Biochemist: A cysteine in a loop marks this site on desulfoferrodoxin from Bacillota, and a nanobody is placed against it.

The target sequence is: MKLLKCPICGNVVEMVEDHGVPLMCCGKKMEEIKAGAVDAATEKHVPVLKVDGDCLTAVVGDVMHPMTPEHLISNIWIEFADSSIKKVTLTSDDEPVAKFNIAGKSGKATVYEYCNLHGLWKTEIEL

The starting nanobody is: QVQLQESGGGLVQAGGSLRLSCAGSGRTSSIEAVAWFRQAPGKEREFVSSIVFSDNDIVYRDSVKGRFTIARDNAANAVYLQMNSLKPEDTAVYYCAASEKYYFRIYWGQGTQVTVSS

Structure prediction before any mutation:
Amino acid sequence: MKLLKCPICGNVVEMVEDHGVPLMCCGKKMEEIKAGAVDAATEKHVPVLKVDGDCLTAVVGDVMHPMTPEHLISNIWIEFADSSIKKVTLTSDDEPVAKFNIAGKSGKATVYEYCNLHGLWKTEIEL
Amino acid sequence: QVQLQESGGGLVQAGGSLRLSCAGSGRTSSIEAVAWFRQAPGKEREFVSSIVFSDNDIVYRDSVKGRFTIARDNAANAVYLQMNSLKPEDTAVYYCAASEKYYFRIYWGQGTQVTVSS
Repeated sequence: MKLLKCPICGNVVEMVEDHGVPLMCCGKKMEEIKAGAVDAATEKHVPVLKVDGDCLTAVVGDVMHPMTPEHLISNIWIEFADSSIKKVTLTSDDEPVAKFNIAGKSGKATVYEYCNLHGLWKTEIEL
Repeated sequence: QVQLQESGGGLVQAGGSLRLSCAGSGRTSSIEAVAWFRQAPGKEREFVSSIVFSDNDIVYRDSVKGRFTIARDNAANAVYLQMNSLKPEDTAVYYCAASEKYYFRIYWGQGTQVTVSS
């Protein structure tokens, strides 16, 4: 999974197909968001994962992240070994939690979350 | 917290000039870039110009190149947009936005109206 951000206006995009040409926004090259690049509290941002049967639950994080209009986890994804992706979009009225159906999935999966103030974070799990 | 206040808008005849100001207050030391945007009635918000403080990289929308100049006044904690040779097509509400590098925050001002009469 690849996210890009405009350093000027703050637009965030998910790259669905990448053909090697830079994306431009506000006259600038959009910059890739690297997981864990922001110096912030890992205990509030690293997703905590629990598997129960065919359900994977992701909670952000070990200390539950705040959910306000000004500071929230806006999206949680899971990327499977077959490169398929599932996404849950959250608002400030939600808990920072996502549930994914993992039936028939195996191998390494990566769960990502995006905090609007503190960037992208991830946890890997073997299914 | 960062707060932005635009000023300098108004009514001007085509060919005239205006200077917009974006004044910052609060904890402005973390701001790495400032940009101007504009929005005309019934249109999408569009990029006008930007300045990145670390390398003094300046970008203009093609339609304003040679007419608009963006400049930083670090002592005044402000960024200006000098708008010369104004056209009716430049009529819009102009917004400034300020970006923090490490905290992914974008702060927006309230906007200032620019109206260019023919």

How does the nanobody meet the site?

Structural biologist: Every structure and binding effect here is computed, and none is measured. Numbering runs sequentially along each chain, not by an antibody scheme. That cysteine, target C9, shares a loop with P7 and I8. The nanobody's framework residues F37 and F47 cover target C26, with F37 also touching C9, while CDR2 reaches target K28 and CDR3 spans K5 to H118.

Biochemist: The first trial makes the nanobody substitutions R105→Q and I106→F in CDR3. What happens?

Structural biologist: Predicted binding is essentially unchanged, so the start remains the working design. F106 adds target K5, P7 and I8 to isoleucine's contacts with C9 and G10, while Q105 only grazes target L117, where arginine rested. Gain and loss may cancel.

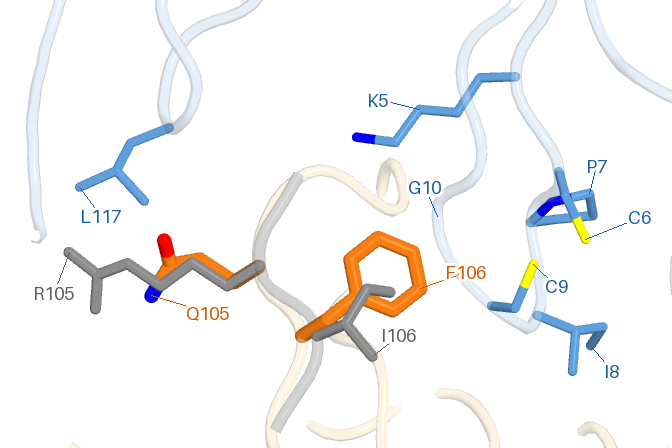
I106→F and R105→Q near target K5, P7 to G10 and L117, with old side chains gray, new ones orange and target residues blue. Here and below, any dashes link polar atoms that lie close in one sampled model; the text follows the consensus of the predictions, so the two can differ.

Biochemist: What about D57→A in CDR2, with R105→Y?

Structural biologist: Predicted binding is greatly reduced. Alanine cannot keep D57's salt bridge to target K28, and tyrosine replaces the flexible arginine against L117. No reliable pose emerges, so the lost charge pair is only a suspect.

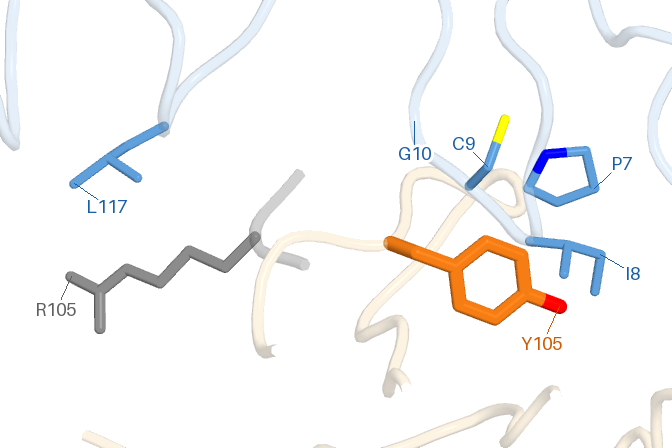
R105→Y laid onto the earlier pose, beside target P7 to G10 and L117.

Biochemist: And S50→N and D57→G in CDR2, with F104→W in CDR3?

Structural biologist: This trial sharply reduces predicted binding and leaves the placement uncertain. Glycine removes the salt bridge, and asparagine enlarges the serine against target I8. Tryptophan may not fit where F104 nestles among target K5, I33, V38, Y114, L117 and G119.

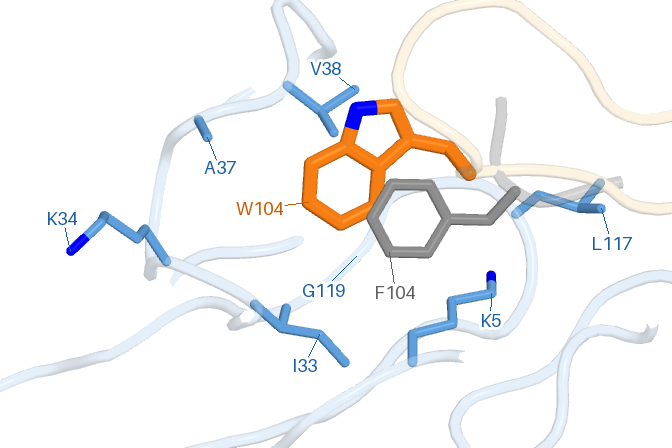
F104→W among target K5, I33, V38, L117 and G119.

Biochemist: Suppose the pair is F104→I and I106→L?

Structural biologist: Predicted binding is much reduced, with no trustworthy pose. Both positions stay hydrophobic, so shape may matter: a branched chain replaces the flat ring at 104, and the branch point moves at 106, beside target C9 and G10.

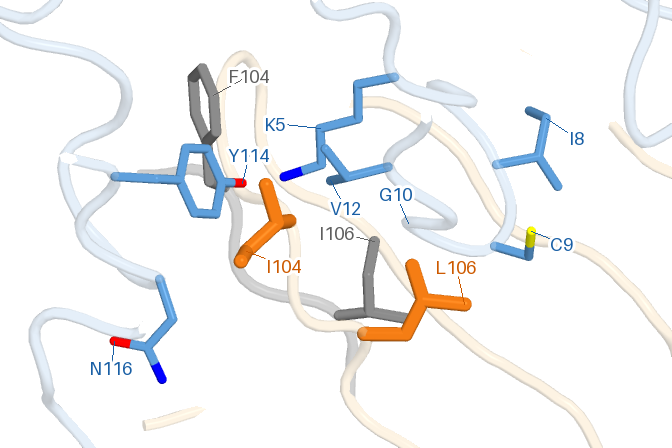
F104→I and I106→L laid onto the earlier pose, near target K5, C9, G10 and Y114.

Biochemist: How do S99→T and R105→L fare in CDR3?

Structural biologist: They reduce predicted binding. S99 hydrogen-bonds to the backbone of target P7, and threonine keeps the hydroxyl but adds a methyl that might crowd it. Leucine could suit target L117, but the pose is too uncertain to tell.

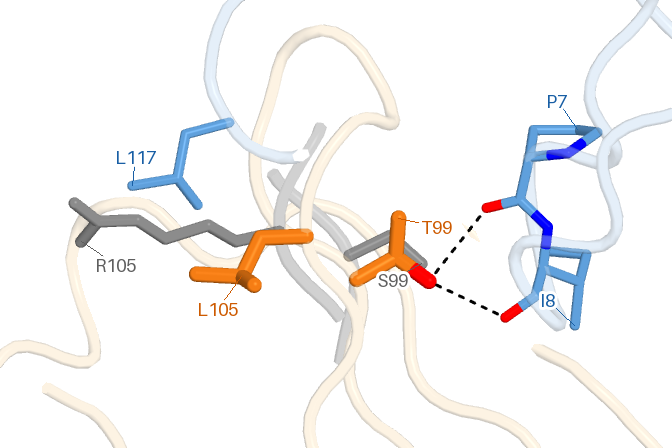
R105→L and S99→T near target P7, I8 and L117.

Biochemist: Next come A35→M in CDR1, and Y102→A and Y103→W in CDR3.

Structural biologist: Predicted binding is reduced, and the nanobody finds no dependable position. A35 and Y102 only brushed target I8 and V38, respectively, while Y103 lay against H118. Extra bulk at 35 or 103 could be responsible.

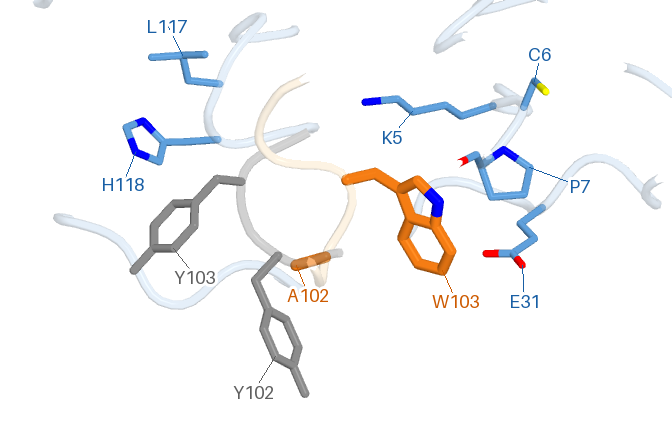
Y103→W and Y102→A laid onto the earlier pose, near target K5, L117 and H118.

Biochemist: What follows from S99→A with F104→L?

Structural biologist: Greatly reduced predicted binding. Alanine has no hydroxyl to offer target P7, and leucine lacks the ring that lay between K5 and L117. Without a credible pose, either loss could explain it.

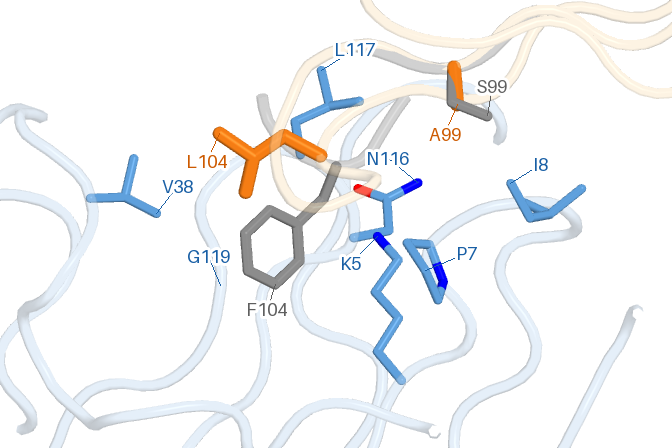
F104→L and S99→A laid onto the earlier pose, near target K5, P7 and L117.

Biochemist: And V52→T alone, in CDR2?

Structural biologist: Predicted binding is improved, and this becomes the working design. Valine grazed target I8 and K28, and threonine grazes only K28, so the contacts explain little. A hydroxyl may suit the lysine's charged surroundings better than a methyl does.

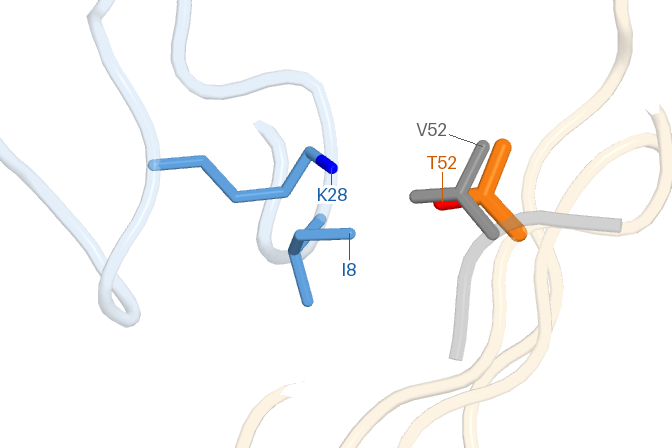
V52→T beside target I8 and K28.

Biochemist: What does T52→V do together with D57→N and Y103→A?

Structural biologist: It leaves predicted binding greatly reduced. V52 rests against target K28, but neutral N57 hardly reaches it, and the salt bridge is gone. A103 loses target H118 and just skims N116 and L117. Nanobody F104 also loses its packing and backbone hydrogen bond with L117, so both ends of the interface seem to loosen.

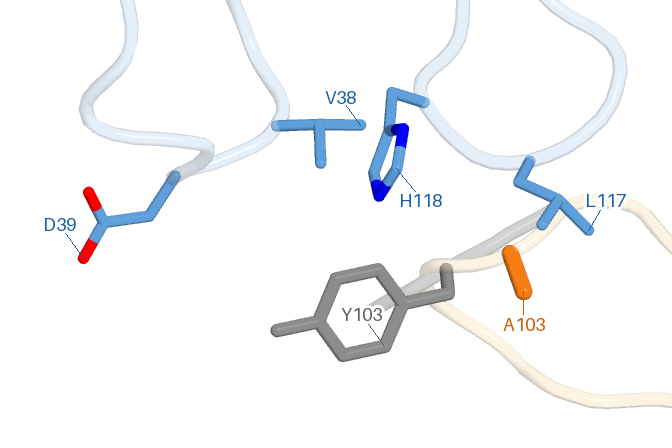
Y103→A near target V38, L117 and H118.

Biochemist: How about I106→M by itself?

Structural biologist: Predicted binding is about unchanged, and the working design keeps isoleucine. Methionine, also hydrophobic, covers the same target C9 and G10, although nanobody F37 loses touch with I8.

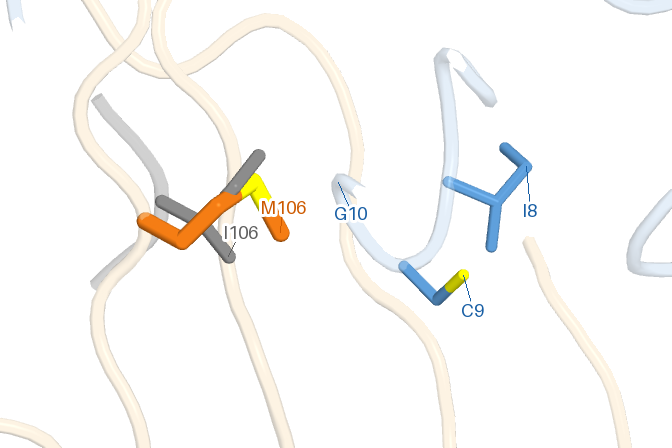
I106→M beside target I8, C9 and G10.

Biochemist: Now take S99→W, Y103→H and F104→H.

Structural biologist: For that set, predicted binding is heavily reduced and no pose is convincing. Tryptophan replaces the small hydrogen-bond donor at target P7. The histidines are smaller and more polar than the rings they replace, and may pack less well around target L117 and H118.

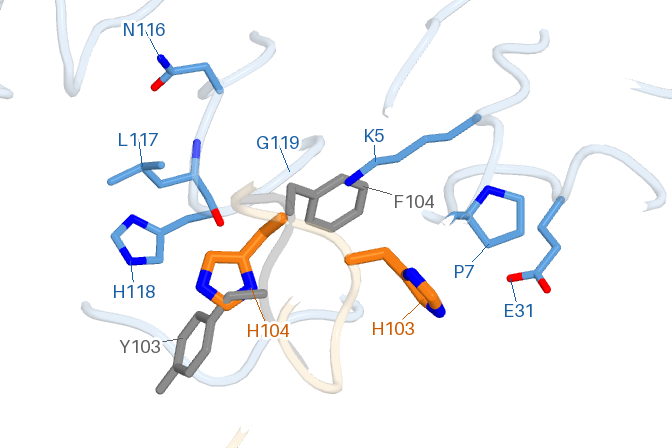
F104→H and Y103→H laid onto the earlier pose, near target K5, L117 and H118.

Biochemist: What if Y102→P accompanies I106→M?

Structural biologist: Together they improve predicted binding, and both enter the working design. P102 has no steady contact where tyrosine brushed target V38, and M106 now reaches I8 as well as C9 and G10. Nanobody F104 trades target I33, V38 and Y114 for P7 and E31, while Y103 gains a backbone hydrogen bond to K5. Since methionine alone made little difference, proline probably helps by reshaping CDR3, perhaps in concert with it.

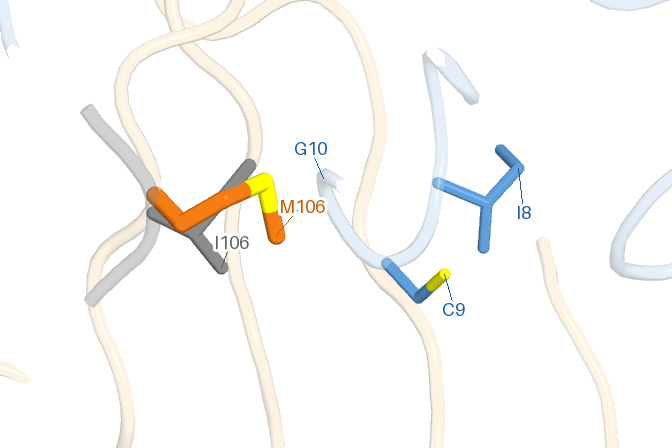
I106→M against target I8, C9 and G10.

Biochemist: And T52→E with S99→M?

Structural biologist: Predicted binding is strongly reduced. In the current working design, T52 hydrogen-bonds to target K28 and S99 to the P7 backbone. Glutamate might pair with the lysine, but methionine cannot replace serine's hydroxyl. The pose is unresolved, so neither substitution can be singled out.

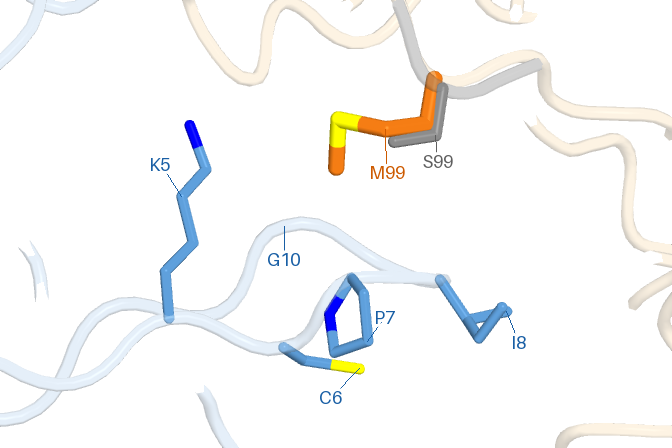
S99→M near target K5, P7 and I8.

Biochemist: What comes of S30→D and E32→F in CDR1, with F104→Y?

Structural biologist: Improved predicted binding, and the working design takes all three. Position 30 has no lasting target contact before or after. E32 had none either, but F32 lies against target P7, a natural partner for an aromatic ring. Y104 keeps phenylalanine's packing on target K5, P7 and E31 and its backbone bond to K5, and adds a hydrogen bond to E31. Either new contact could account for the gain.

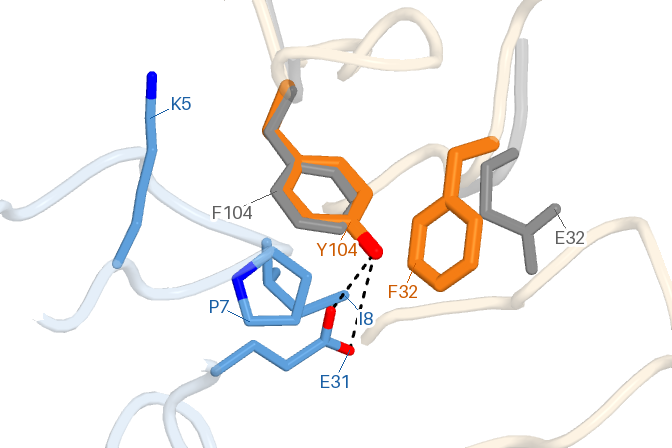
F104→Y and E32→F near target K5, P7, I8 and E31.

Biochemist: What about F32→R, T52→V and M106→F?

Structural biologist: Predicted binding is greatly reduced. R32 scarcely meets target P7, and V52 grazes I8 and K28 as threonine does in the working design. F106 spreads onto target K5 and P7, while nanobody Y104 gains V38 but loses P7 and its bond to E31, and Y103 leaves H118. F106 was tolerated in the first trial, but may crowd this rearranged loop. The lost ring at 32 and hydroxyl at 52 could also contribute.

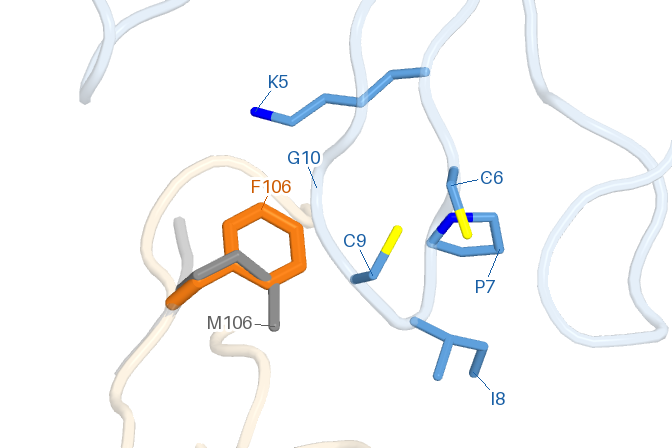
M106→F against target K5 and P7 to G10.

Biochemist: Which design is best overall?

Structural biologist: The one carrying S30→D, E32→F, V52→T, Y102→P, F104→Y and I106→M. Its predicted binding is greatly improved over the start, and its modelled interface is confident.

Its sequence is: QVQLQESGGGLVQAGGSLRLSCAGSGRTSDIFAVAWFRQAPGKEREFVSSITFSDNDIVYRDSVKGRFTIARDNAANAVYLQMNSLKPEDTAVYYCAASEKPYYRMYWGQGTQVTVSS

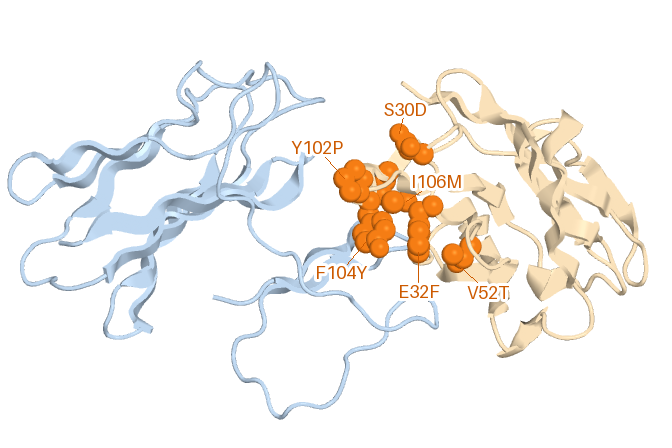
The final complex, with the target pale blue, the nanobody pale orange and side chains that differ from the start as orange spheres.

Biochemist: So what does this target want from a binder?

Structural biologist: The predictions favor hydrophobic cover over target P7 to G10 and C26, supplied by nanobody F32, F37, F47 and M106, with small S50 beside I8. They favor a small hydroxyl at 99 for the P7 backbone, and an acid at 57 and threonine at 52 near target K28. In CDR3, proline at 102 precedes tyrosines at 103 and 104, which bond to target K5 and reach H118 and E31, respectively, while R105 rests on L117.

They disfavor removing the charge at 57, replacing S99 or Y103, and putting an aliphatic residue, histidine or tryptophan at 104. Each of those was tried only alongside other substitutions, so the individual warnings are inferences.